The target was an FMN-binding domain-containing protein from a bacterium.

Target sequence: MAALATVSSAAMNDDPRESPDGPEAVRVYFTADQALARIFDHADAVEESDWIPTDRQRTEIQRRLGFLVSEAAFPVWRATRGDRDLGWAVILEEKGRFKPITCMIHVKPDRTVGQVLVMVYRESRGDGVKRQRFLKQFRSKDLDDSLRLNRDIIGLTGATLSSRAVTFAVRKALLIVDVREKGGQ

Starting minibinder sequence: GEEDEDLLSLLNRGGHKIPEETQEKALELSYQYQDMRAEVKSAKKKNKKLDKLLEKATKYFEELLEKMVNGEDIDEILEKWEKAIEEFQKNA

A model of the two together, with the target as the first chain:
Amino acid sequence: MAALATVSSAAMNDDPRESPDGPEAVRVYFTADQALARIFDHADAVEESDWIPTDRQRTEIQRRLGFLVSEAAFPVWRATRGDRDLGWAVILEEKGRFKPITCMIHVKPDRTVGQVLVMVYRESRGDGVKRQRFLKQFRSKDLDDSLRLNRDIIGLTGATLSSRAVTFAVRKALLIVDVREKGGQ
Amino acid sequence: GEEDEDLLSLLNRGGHKIPEETQEKALELSYQYQDMRAEVKSAKKKNKKLDKLLEKATKYFEELLEKMVNGEDIDEILEKWEKAIEEFQKNA
């Protein structure tokens, strides 16, 4: 017997396995590397950082969100292909109904949303938010958009809290990039 | 998870532990406050009463943020913020 089954489920197209005996299954749709490869297709340089906002930057994000921001650091990637800037990717986790949903959000150099990917889902219900039918609604949105359910984002029936969590993550990612880049860090 | 521990570590700034119930209340009020801001922003018709209630809730939110940075007790400001949000909801 070996605990060496770590590579058995790395395919990007695989649905996460759900234990028939568990009430909640963790489903990994993308590792960070898989999500980055999808978002930054053909990038020849990808720089990773854990961005730690100053107290002032955190306060600005919180003030503009109208929400508390508790993360100590934010994983941020910047990518290029040749001379072309591909923008940023941010990993965020936001609570759905009971458990966090882990997302990667692409912010393009023009500060609009590119792709949004659900990387990890931790509940048995509401995972329809992983599908491009829902996620494509965020493309080209920016901080001037409402980014709210029942305004410019249509939530999924039976997955309202998960839809709200992903929508909120997108707005938060846009703010993180804006505040980070204004600080010159 | 490990991320739950990171959240609790951040909320316990200043050497104080914020009770779990207080953390949960603060997060819930944040959702309600965000809905409140969105409602005023999207309103087709200006409502001075609701604008003033939002301004009051915003002032308390900013005080909450300041106290959290300084590691101060937040129970009293959370109560004020909650009451301002409830007052908005009753008049919306």

All structures and binding outcomes described here were predicted, and none was measured experimentally.

## Step 1: E39I

The binder mutation E39I left computed binding about the same, and the starting design remained the template. In the first helix, E39 had only grazed target R148, and isoleucine found no lasting partner. The binder shifted, losing contacts from L27, Y31 and Q34 at no evident cost.

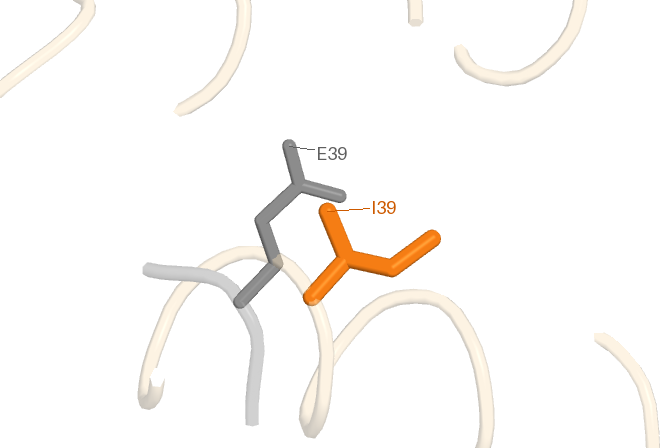
E39I, with the old side chain in gray and the new in orange; target residues, blue in the close-ups, are too distant to appear here. These views use one predicted model apiece and draw its polar contacts as dashes; only those that persist from model to model count as bonds in the text.

## Step 2: Y33Q and A38V

Together, Y33Q and A38V were predicted to impair binding and were discarded. Both lay in the first helix, where Y33 had rested on target G66 and A38 against target R148. The variant could not be placed reliably. Losing an aromatic cover over glycine or adding a β-branched residue to the helix could have been responsible.

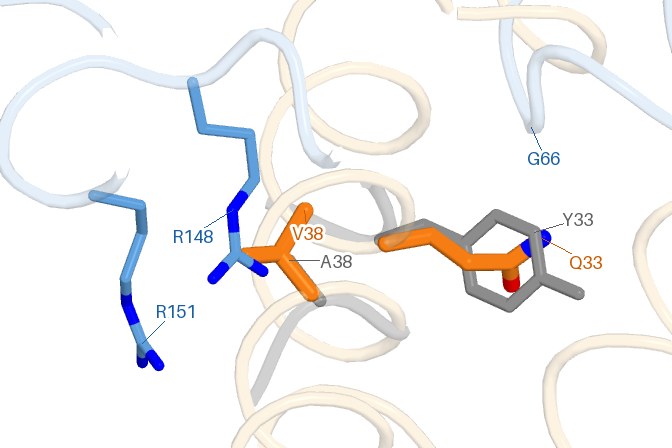
Y33Q and A38V, overlaid on the template's pose, with target G66, R148 and R151.

## Step 3: L7N and S30W

Predicted affinity fell with L7N and S30W, so the template was retained. L7, in the N-terminal loop, had no consistent partner, whereas S30 in the first helix lay against target F67. Tryptophan may have been too bulky there, although the variant's placement was uncertain and the mutations were not separated.

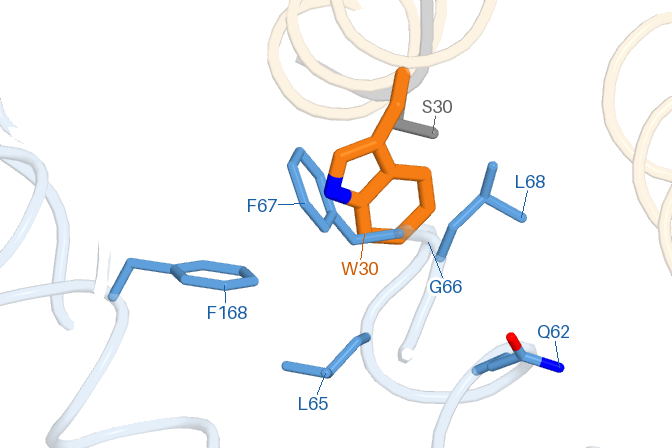
S30W, overlaid on the template's pose, with target residues including G66, F67 and L68.

## Step 4: R37A

R37A came out behind in the prediction and was dropped. From the first helix, R37 had hydrogen-bonded to the backbone of target R63, R64 and L65, at the end of a helix. Alanine removed both the polar group and the long chain carrying it, and no dependable binding geometry emerged.

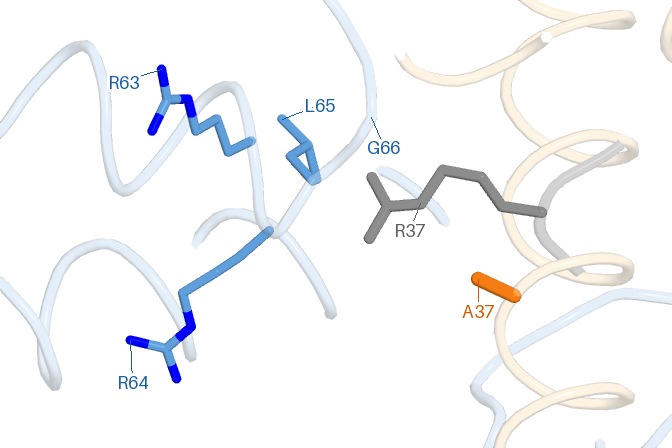
R37A with target R63, R64, L65 and G66.

## Step 5: E39T

With E39T, predicted binding was essentially unchanged, as was the template. Threonine merely brushed target R148, as glutamate had. Together with E39I, this suggested that the negative charge contributed little.

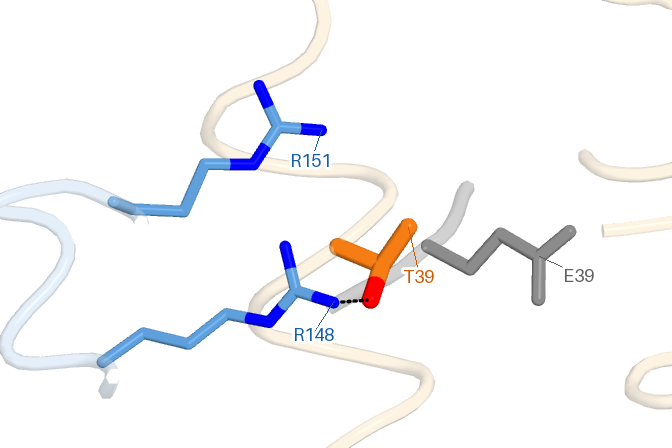
E39T with target R148 and R151.

## Step 6: L7S and R37M

L7S with R37M finished roughly level in the prediction and was not adopted. S7 lightly touched target S70, while M37 replaced arginine's backbone hydrogen bonds with packing against target R63. The binder moved, bringing Q34 against target L65 but separating A38 from target R148 and S42 from target R151. The contrast with alanine suggested that length mattered more than charge at position 37.

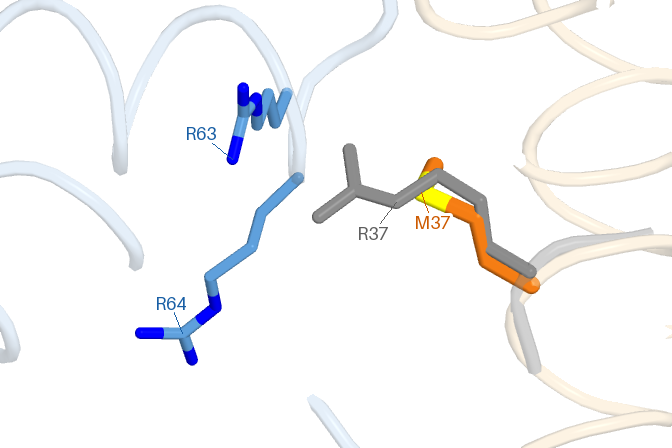
R37M with target R63 and R64, the old binder superimposed on the new pose.

## Step 7: D35Y and F61W

Computed binding went down with D35Y and F61W, and neither was kept. D35, in the first helix, had made no persistent contact, but F61 in the second sat against target Q62, G66 and F67. A larger ring may have crowded that site, though the model was too uncertain to tell.

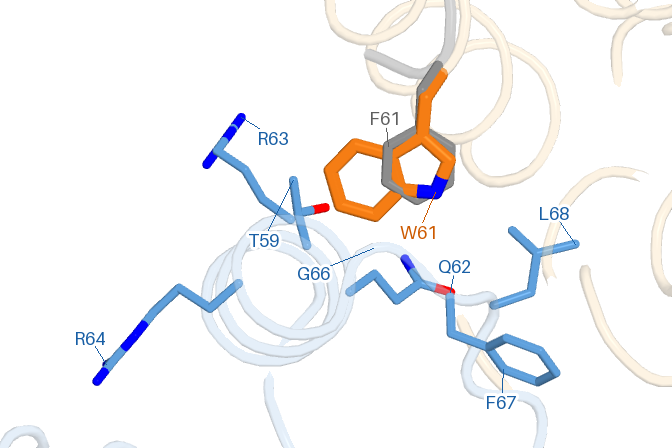
F61W, overlaid on the template's pose, with target residues including Q62, G66 and F67.

## Step 8: S30Y and Y31F

Predicted binding was weaker with S30Y and Y31F, which were set aside. Both original residues had touched target F67, and Y31 also met target R164. No trustworthy placement was obtained. This result and that of S30W were consistent with limited room at position 30, but the lost Y31 hydroxyl could also have mattered.

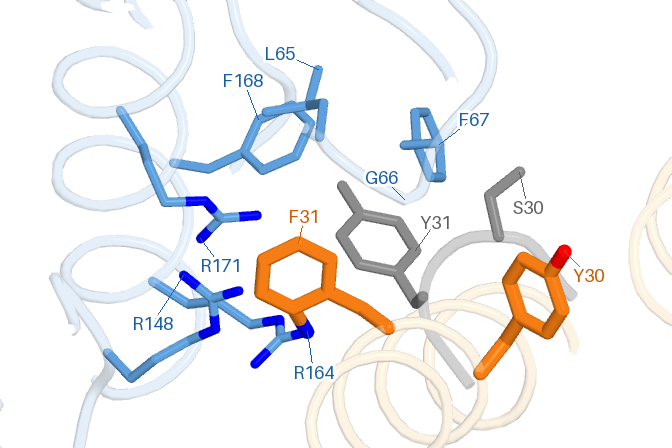
S30Y and Y31F with target residues including F67, R164 and F168.

## Step 9: L27F and Q34T

L27F and Q34T were predicted to improve binding, and this variant became the template. In the first helix, L27 had reached only target F67, whereas phenylalanine also covered target L68, a plausible benefit on a hydrophobic patch. T34 gave up glutamine's contact with target F168 but hydrogen-bonded to the backbone of target G66 as well as L65. Either mutation could have contributed.

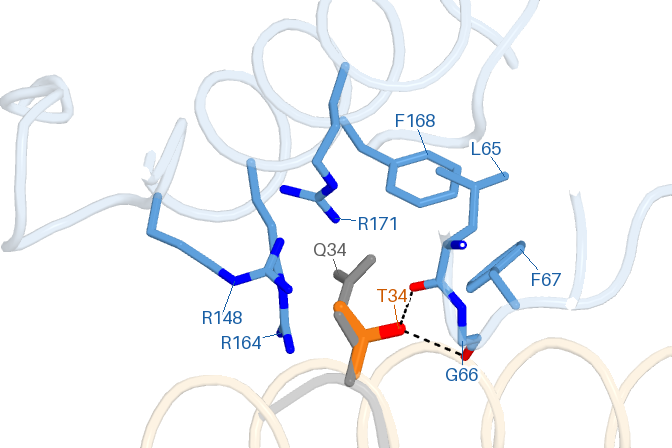
Q34T with target residues including L65, G66 and F168.

## Step 10: L8F and A38L

Predicted affinity rose with L8F and A38L, and both were carried forward. Position 8, in the loop, still lacked a regular partner. L38 lay against target R148 like the alanine before it, offering more nonpolar surface to the arginine's aliphatic stem. As the binder shifted, E5 formed a backbone hydrogen bond with target A72, and K41 engaged target R148 and R151. Contacts from F27 to target F67 and Y31 to target R164 were lost, so the gain could not be traced to one interaction.

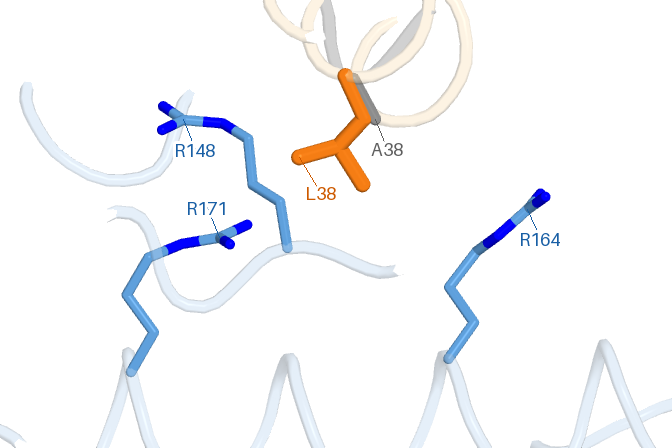
A38L with target R148, R164 and R171, the old binder superimposed on the new pose.

## Step 11: L11F and E39M

Computed binding went up with L11F and E39M, giving a new template. Neither position had held a stable contact in the preceding one. Now F11 in the loop settled on target L68, and M39 lay along target R148, perhaps reaching where the shorter isoleucine and threonine could not. The accompanying shift brought F8 against target R58 and A72, and L10 against target S70. It cost the hydrogen bonds from E5 to target A72 and S30 to target L68, and the contact of F27 with target S70. Added nonpolar packing apparently outweighed these losses.

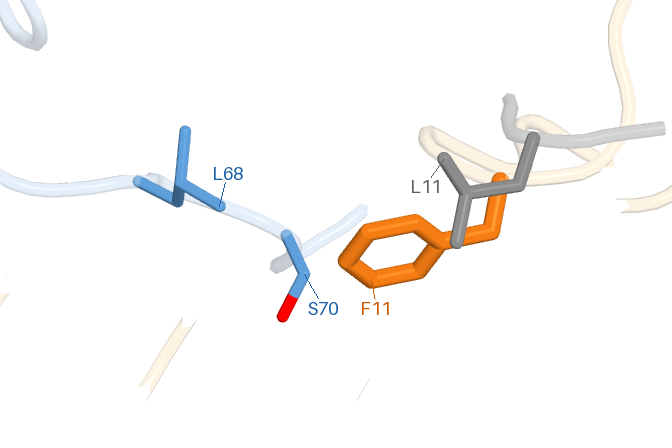
L11F with target L68 and S70.

## Step 12: F27L

The reversion F27L came out far behind in the prediction, so phenylalanine stayed. F27 had spanned target F67 and L68 in this template, but leucine reached only F67. Binder F8 also lost target R58, and L10 lost target S70, suggesting that the ring helped position the N-terminal loop.

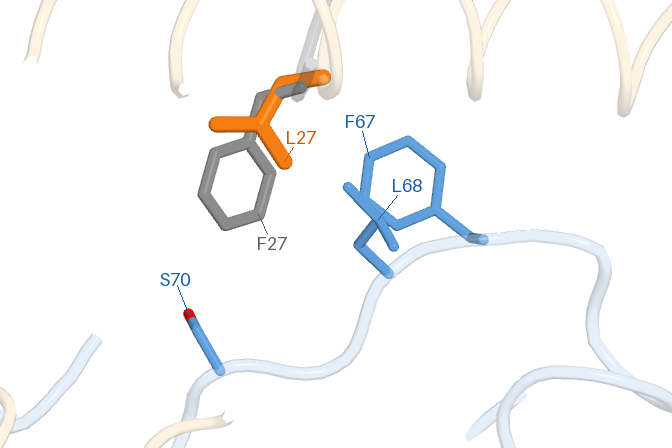
F27L with target F67, L68 and S70.

## Step 13: F27Y

F27Y lowered predicted affinity and was rejected. Tyrosine preserved the packing on target F67 and L68 and added a hydrogen bond to target S70. Binder F11 also gained S70, while binder L65 lost target R63. These contacts did not clearly explain the decline; partly burying the hydroxyl may have cost more than its hydrogen bond returned.

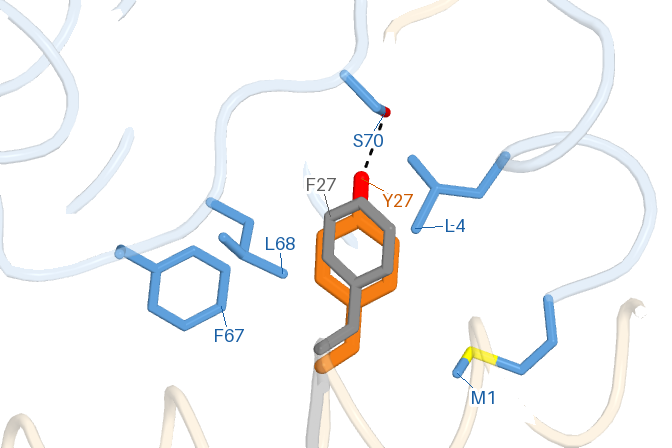
F27Y with target residues including F67, L68 and S70.

## Step 14: L10D and E62Y

Predicted binding was far weaker with L10D and E62Y, and the template stood. D10 exchanged leucine's contact with target S70 for a salt bridge to target R58. In the second helix, Y62 touched target R63 but could not reproduce glutamate's salt bridge. Binder F8 lost target R58 and A72, S42 lost its hydrogen bond to target R148, and R13 approached the like-charged R58. Either mutation might have driven the fall, which the new salt bridge did not offset.

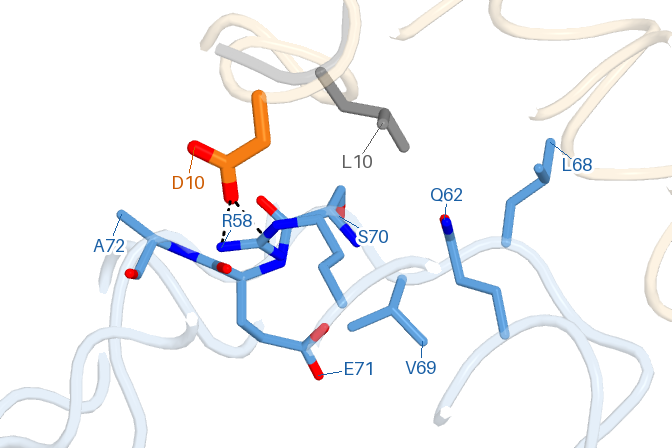
L10D with target residues including R58, S70 and A72.

## Step 15: R37M

On its own, R37M came out ahead in the prediction and was kept. Methionine retained arginine's contact with target G66 while surrendering hydrogen bonds to the backbone of target R63 and R64. Removing a positive charge near these arginines while preserving a long chain may have helped. The neutral outcome in step 6, alongside L7S on the starting design, suggested that the benefit depended on context.

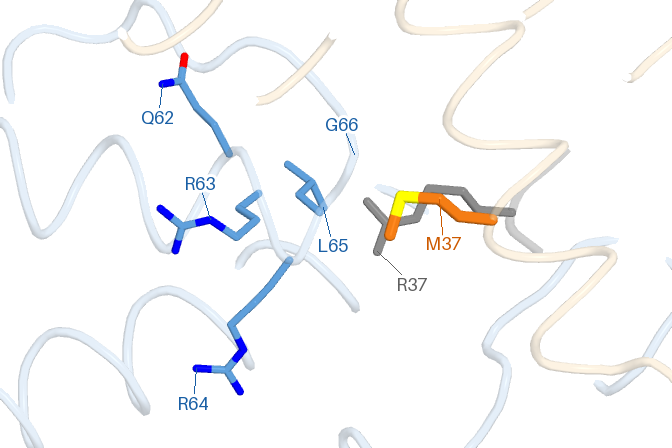
R37M with target Q62, R63, R64, L65 and G66.

## The design and its interface

The best design combined L8F, L11F, L27F, Q34T, R37M, A38L and E39M. Its predicted binding was far stronger than that of the starting design, and its interface was modelled with confidence.

Final sequence: GEEDEDLFSLFNRGGHKIPEETQEKAFELSYQYTDMMLMVKSAKKKNKKLDKLLEKATKYFEELLEKMVNGEDIDEILEKWEKAIEEFQKNA

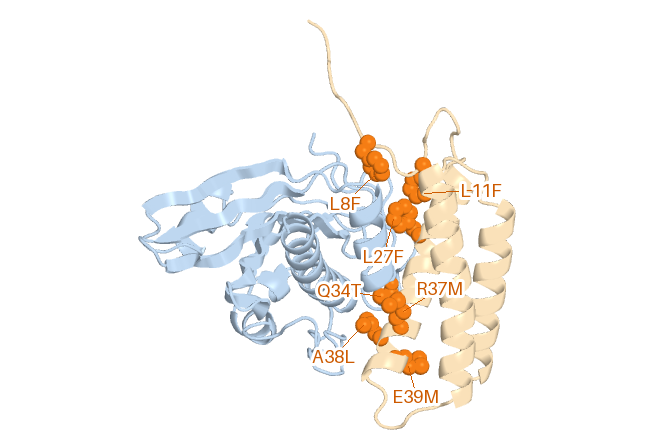
The final complex, with the target in pale blue, the binder in pale orange and side chains differing from the start as orange spheres.

The predictions favored nonpolar coverage of the target's G66–L68 loop. The clearest preferences on the binder were phenylalanine at position 27, over leucine or tyrosine, and a long side chain at 37, ultimately methionine. Binder F11, Y31, Y33, F61 and M68 completed this cover, with a small S30 and with T34 hydrogen-bonding to the target backbone.

Around that core, the favored design laid hydrophobic side chains along target arginines: F8 on R58, L38 on R148 and R171, and M39 on R148. Polar support came from binder K41 and S42 and from salt bridges joining binder E62 to target R63 and binder R13 to target D55.

The predictions argued against alanine at binder position 37 and against shrinking or hydroxylating F27. More tentatively, because these mutations came in pairs, they disfavored large aromatics at 30, tryptophan at 61, aspartate at 10, and replacing Y33 or E62.